The target is the universal stress protein UspA from Halobacteria.

Target sequence: MKRALVVIDDTDKHRELFAEAVEIVRGTDAELELFSWVTPDEFESDVETLEAAEQAGGGTYSNATANDIVTNFAHEFAEAVCGSNLPQYDVSSAVTEDDAVAEHILDAARQSDCDHIFLVGRRRSPTGKVLFGDVAQEVILNFDGNVTVSMS

Starting minibinder sequence: GARLSLVLRPLDDGRRYEISQRVSGDDGSSTSSYVLSADQAVDFLARLSPRMRRQFKRTGLSEEFERRLRKRRAEVAREVRRRARRRRRR

Here is the predicted structure of the unmutated complex.
């Protein structure tokens, strides 16, 4: 393992996976990249809420804030999970729909020369009736490297 | 790359609240802030996504403020569900 990408989100399973990935990265002197993403609908809703509060308080709006929010979640997430034991890391981020996020993950990993991806996978349907394409399956099929999937 | 510091803190013994934002990057930093009433601050936090709400450092907030926030979050959640049901009836 030389460089690992970890997909993050605001769930306990993602926090557990990130903590495990950090332990491996520290043990191997590998580099670390966090991938953070949100849907356009969630992003637009938060931006609207921030803008409304700034207008109510007489503040000055800044466009830089809108794009930095997605990246800043990764910084806050990493600090919350690991505190002072956090290795150096980079962040990549995307505003994307669920059905396109795997392409963004693969692109980020390739651009940074990652040889390992960590992500949370969805539990399969108990009925087995329909296999939805999920992010983990698309990443596994298309990544030239190792993939660690933690099932939720 | 750019870092954000997002802080909500009480003023005047919790009668008003300052929202402050600091953006720090390679070219230096900038800070902006604005002041909300207690009701506005509660509503603001309640309407943010959980992901965004977690990014705010909240120093000096009272137990009363946190209780009001939990109540307002529940009200907002009901409002969102009601609007979604209206759309489905169409």
């Amino acid at each position: 393992m030389k460089r690992a990408l970890v997909v993050i989100d605001d769930t306990d399973k993602h926090r557990e996976l990130f903590a495990e990935a950090v332990e491996i990265v520290r043990g191997t002197d590998a580099e670390l990249e966090l991938f953070s993403w949100v849907t356009p609908d969630e992003f637009e809703s938060d931006v609207e809420t921030l803008e409304a509060a700034e207008q109510a308080g007489g503040g000055t709006y800044s466009n830089a804030t809108a794009n930095d929010i997605v990246t800043n979640f990764a910084h806050e997430f990493a600090e919350a999970v690991c505190g002072s034991n956090l290795p150096q890391y980079d962040v990549s981020s995307a505003v994307t729909e669920d059905d396109a996020v795997a392409e963004h993950i693969l692109d980020a990993a390739r651009q940074s020369d990652c040889d390992h991806i960590f992500l949370v996978g969805r539990r399969r349907s108990p009925t087995g009736k329909v296999l939805f394409g999920d992010v983990a399956q698309e990443v596994i099929l298309n990544f030239d490297g190792n993939v660690t999937v933690s099932m939720s | 790359g750019a870092r954000l510091s997002l802080v909500l803190r009480p003023l005047d013994d919790g009668r008003r609240y300052e929202i402050s934002q600091r953006v720090s990057g390679d070219d230096g930093s900038s800070t902006s802030s604005y002041v909300l009433s207690a009701d506005q601050a509660v509503d603001f936090l309640a309407r943010l996504s959980p992901r965004m709400r977690r990014q705010f450092k909240r120093t000096g907030l009272s137990e009363e403020f946190e209780r009001r926030l939990r109540k307002r979050r529940a009200e907002v959640a009901r409002e969102v569900r009601r609007r979604a049901r209206r759309r489905r009836r169409r």

Every structure here, and the effect of every mutation, comes from computation rather than measurement.

Problem: Binder L6, on strand 1, has no steady contact with the target. What does L6Y do?

Solution: Predicted affinity rises, and L6Y joins the parent sequence. Y6 only grazes target L50 and I69, while binder L4 gains contact with target A64, and binder M52 and Q55 lose some packing. The larger ring may help fill the interface, but such light contacts do not clearly explain the gain.

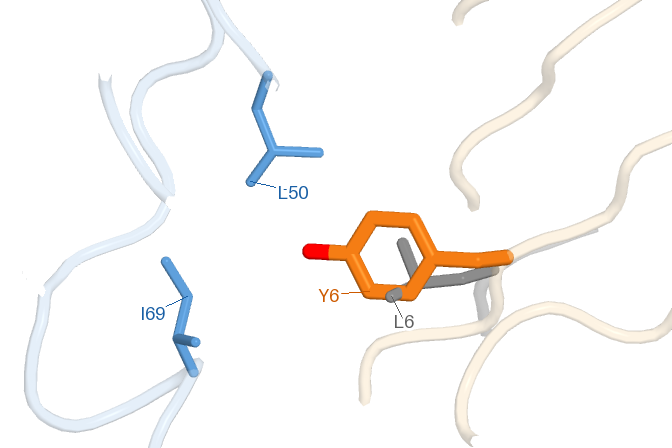
L6Y near target L50 and I69, with the old side chain gray, the new one orange and target residues blue. These views use one predicted model apiece and draw its polar contacts as dashes; a bond that most other predictions lack is treated as absent in the text.

Problem: Binder F44, in helix 1, rests against target T49, L50 and A53. How does F44V fare?

Solution: The calculation disfavors it, so F44 stays. V44 reaches only target A53. Despite some new packing elsewhere, valine seems too small to cover this helical surface.

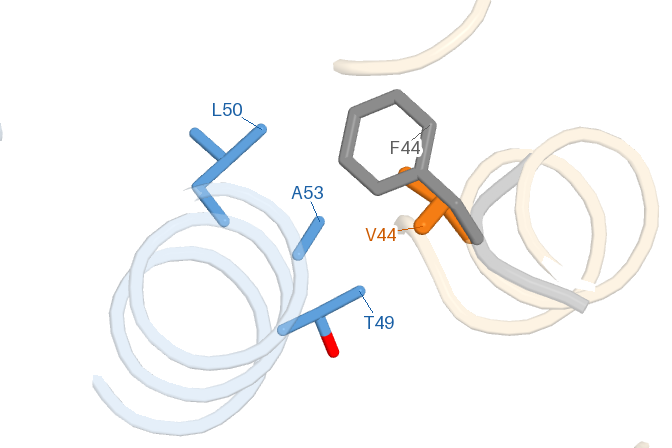
F44V beside target T49, L50 and A53.

Problem: On strand 1, binder L4 touches target A64, D68, I69 and N72, and its backbone hydrogen-bonds to N72. What follows from L4M?

Solution: Predicted affinity is essentially unchanged, and the parent sequence keeps L4. M4 retains all those contacts except A64, while binder Q55 loses touch with target F73. A similarly sized hydrophobic side chain apparently does much the same job.

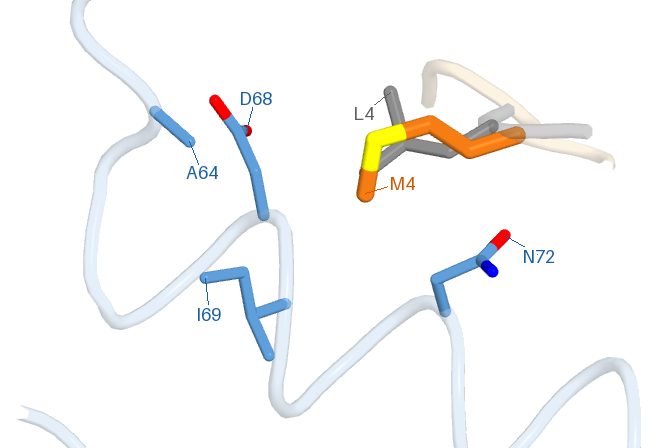
L4M among target A64, D68, I69 and N72.

Problem: Binder R51, in helix 2, forms salt bridges with target D9 and E42, hydrogen-bonds to the W37 backbone and leans on F73. What happens with R51L?

Solution: Predicted affinity falls, and R51 is retained. L51 keeps only the F73 contact, and binder S49 and F56 lose their contacts with target E42 and L50, respectively. The site probably needs arginine's charged, hydrogen-bonding tip as well as its hydrocarbon stem.

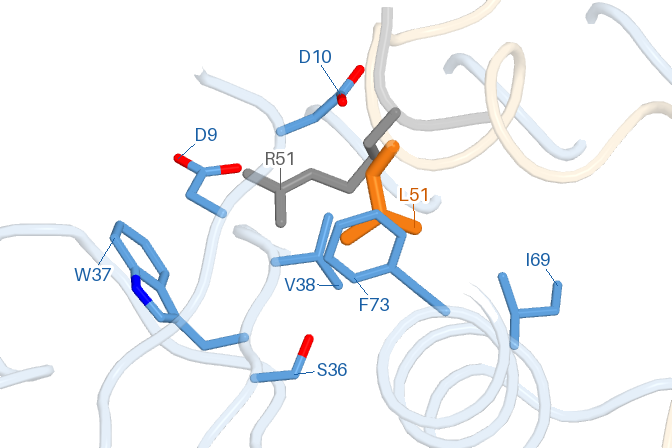
R51L with target D9, S36, W37 and F73.

Problem: Binder Q21, on strand 2, hydrogen-bonds to target S62. Where does Q21K lead?

Solution: This step is computed to be favorable, so the parent sequence now carries L6Y and Q21K. K21 keeps the S62 bond, while binder S49 loses its hydrogen bond to target E42. No new contact explains the gain, though a positive charge may suit the acidic surroundings, including target E54.

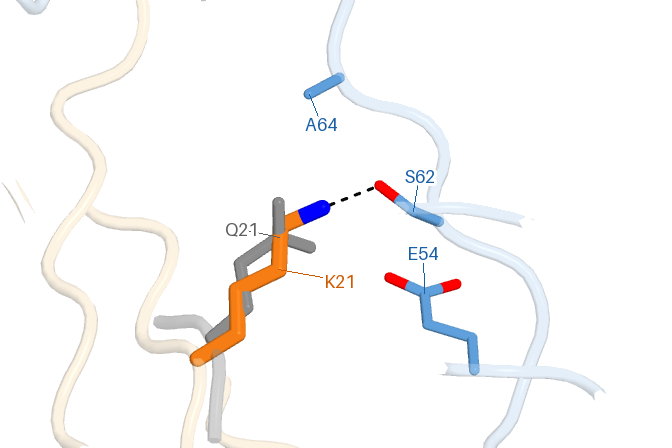
Q21K near target E54, S62 and A64.

Problem: Binder L4 now lies against target D68, I69 and N72, with its backbone bond to N72 intact. What is the effect of L4R?

Solution: Predicted affinity falls sharply, and L4 remains. R4 keeps the backbone bond, touches target A64 and forms a salt bridge with D68, but gives up packing against I69 and N72. The charge pair seems a poor exchange for the nonpolar fit that leucine and methionine share.

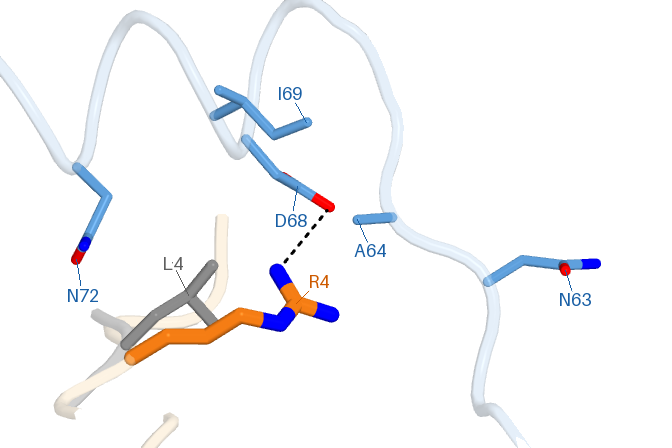
L4R beside target A64, D68, I69 and N72.

Problem: In helix 2, binder Q55 hydrogen-bonds to target N72 and contacts F73. How does Q55L compare?

Solution: The mutation is computed to be unfavorable and is dropped. L55 lies against target N72 and E76, but its side chain cannot hydrogen-bond, and it leaves F73. Those losses probably outweigh the packing gained by binder M52 and R54.

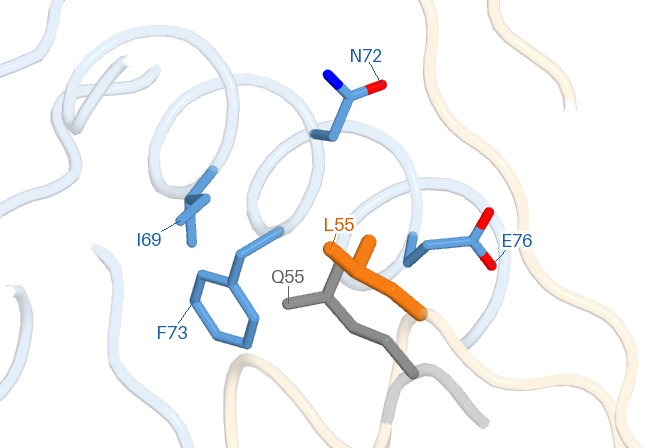
Q55L with target N72, F73 and E76.

Problem: Binder Y34, on strand 3, covers target A53, E54 and G57. What comes of Y34K?

Solution: The calculation strongly disfavors it, leaving Y34 in place. K34 touches target A53 and hydrogen-bonds to the A52 backbone, but loses E54 and G57, while binder L36 parts from target A53 and A56. Alanine and glycine leave a flat helical surface, which likely suits a broad ring better than a slender, charged chain.

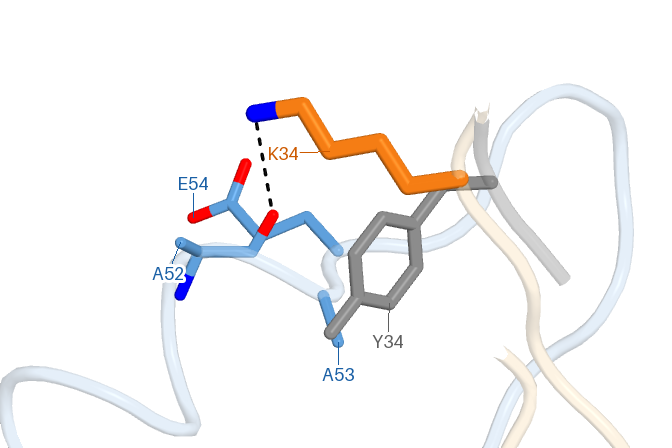
Y34K near target A52, A53 and E54, with the old binder overlaid on the new pose.

Problem: On strand 1, binder R3 contacts target H75 and forms a salt bridge with E79. What does R3Q change?

Solution: Predicted affinity falls, so the parent sequence keeps R3. Q3 loses both interactions and merely brushes target N72. Glutamine is shorter and neutral, suggesting that reach, charge or both matter here.

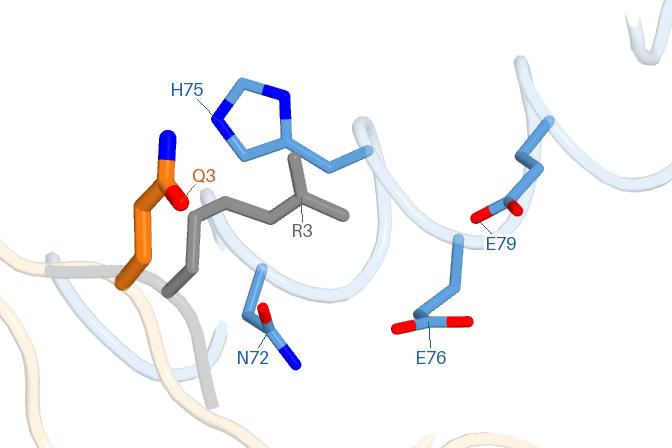
R3Q alongside target N72, H75 and E79.

Problem: Binder M52, in helix 2, sits against target D46 and L50. How is M52N received?

Solution: This step is computed to be highly unfavorable and is discarded. The binder can no longer be placed reliably, so its contacts cannot be read. A short polar amide is plausibly a poor partner for the nonpolar target L50.

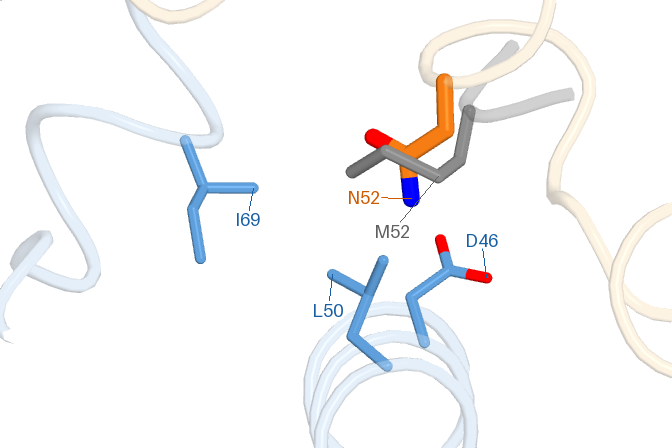
M52N overlaid on the parent's pose, with target D46, L50 and I69.

Problem: Binder P50, at the start of helix 2, makes only glancing contact with target D10. What should we expect of P50M?

Solution: Predicted affinity falls steeply, and P50 stays. No dependable bound arrangement emerges, and proline's faint contact does not explain why. Its rigidity may help start the helix and position binder S49 and R51 on either side.

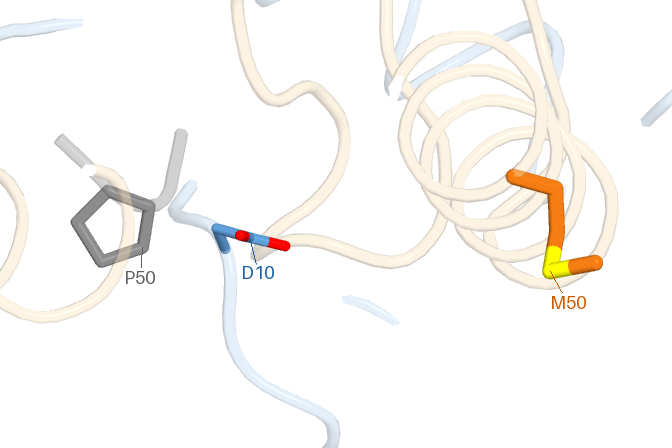
P50M superimposed on the parent's pose, near target D10.

Problem: Binder F56, in a loop, presses against target L50. What results from F56T?

Solution: The mutation is heavily disfavored by the calculation and is not kept. T56 has no steady target contact, and binder Y34 loses target A53 and G57. Binder Y6 now meets target L50 and binder K21 pairs with target E54, but these apparently cannot replace the large hydrophobic ring.

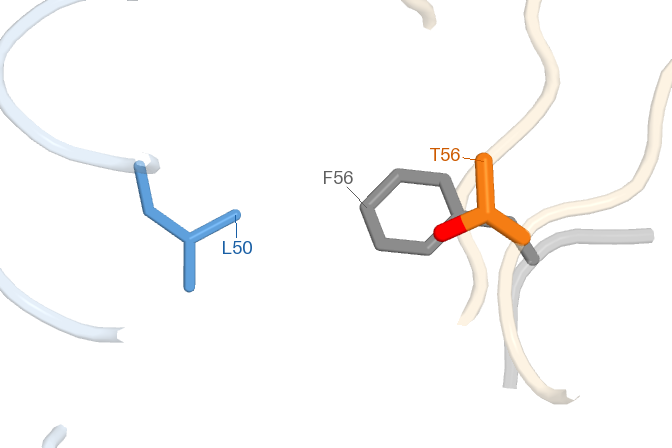
F56T next to target L50.

Problem: Binder Q55 still hydrogen-bonds to target N72 and touches F73. Which way does Q55R go?

Solution: There is a large fall in predicted affinity, so Q55 remains. R55 contacts target N72 and F73 and hydrogen-bonds to the I69 backbone, and new polar contacts appear elsewhere. Like leucine, however, it loses glutamine's bond to N72. That bond may be important, although the contacts do not explain the size of the drop.

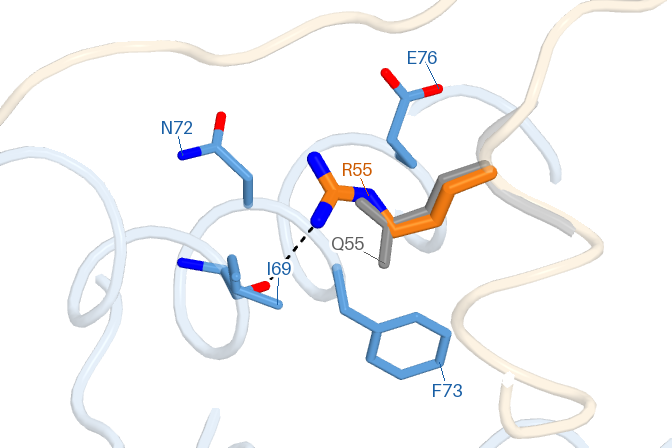
Q55R among target I69, N72, F73 and E76.

Problem: In helix 1, binder R47 only skims target S45, D46 and T49. What does the calculation make of R47F?

Solution: It strongly disfavors the mutation, and R47 is retained. F47 skims the same residues, and binder K57 gains a salt bridge with target E76, so the contacts offer no explanation. Perhaps losing a positive charge near an acidic surface is costly, especially when the ring finds little to bury itself against.

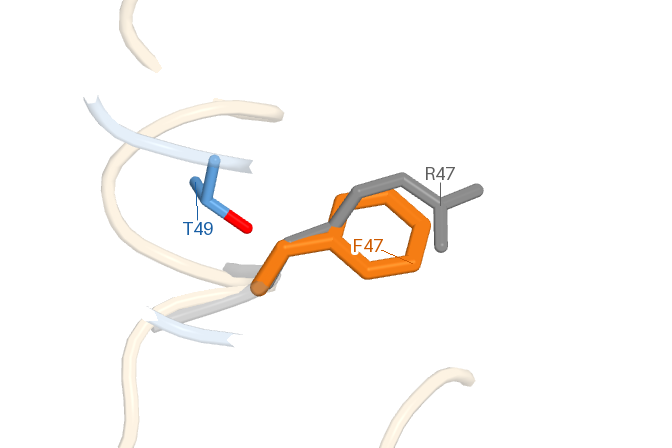
R47F close to target T49.

Problem: Binder L48, in the loop between helices 1 and 2, nestles against target T49 and L50. What happens with L48D?

Solution: The step is computed to be very unfavorable, and L48 stays. The variant has no reliable placement on the target. Aspartate would remove nonpolar packing and bring a negative charge near target D46, and either could be responsible.

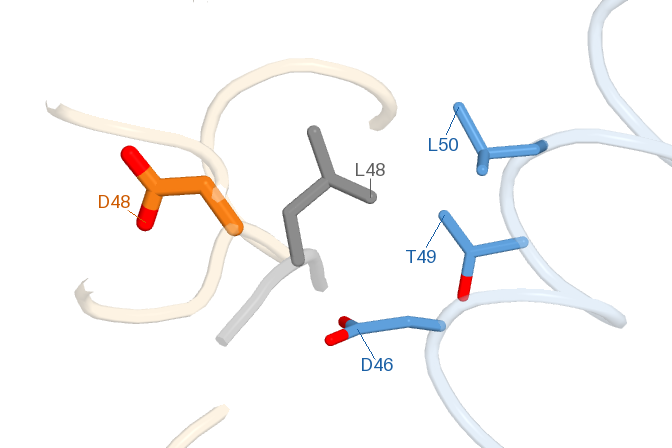
L48D overlaid on the parent's pose, with target D46, T49 and L50.

Problem: Binder K21 hydrogen-bonds to target S62 from strand 2. How does K21W turn out?

Solution: Predicted affinity falls a long way, so K21 is kept. W21 lies against target E54 but loses the S62 bond that both glutamine and lysine make. Binder Y34 and L36 also lose target A53, and binder L48 loses target L50, suggesting that the bulky ring disturbs the wider fit.

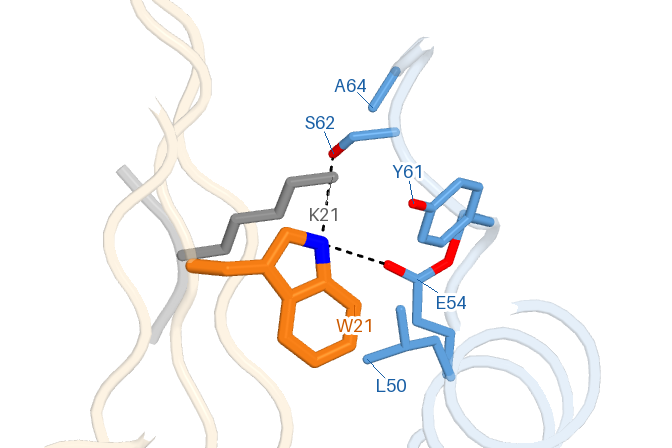
K21W with target L50, E54, Y61 and S62.

The best design carries L6Y and Q21K, and is predicted to bind better than the starting design, with a confidently modelled interface.

Final sequence: GARLSYVLRPLDDGRRYEISKRVSGDDGSSTSSYVLSADQAVDFLARLSPRMRRQFKRTGLSEEFERRLRKRRAEVAREVRRRARRRRRR

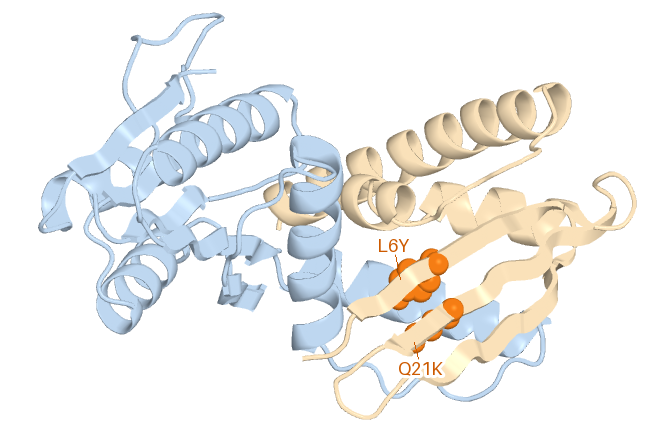
The final complex, with the target pale blue, the binder pale orange and the side chains from L6Y and Q21K as orange spheres.

What, then, does this target want from a binder? The predictions favor large hydrophobic side chains over the target helix from T49 to G57: rings at binder Y34, F44 and F56, together with L36, L48 and M52. Against target I69 and N72, binder position 4 accepts leucine or methionine, and tyrosine is preferred to leucine at nearby position 6.

Around this core, the predictions favor positive charges and specific hydrogen bonds. Binder R3 pairs with target E79, and binder R54, which is untested, with target D10. Binder K21, S49 and Q55 hydrogen-bond to target S62, D46 and N72, respectively. In the final model, binder R51 bonds to target S36 and the W37 backbone, without its earlier salt bridges. Binder R47 and P50 are worth keeping despite their faint contacts.

The calculation disfavors making the core residues smaller or more polar, placing bulky tryptophan at position 21, and trading position 4's packing for a salt bridge. Positive charge is no general remedy on this acidic target, since it lowers predicted affinity sharply at binder positions 4, 34 and 55.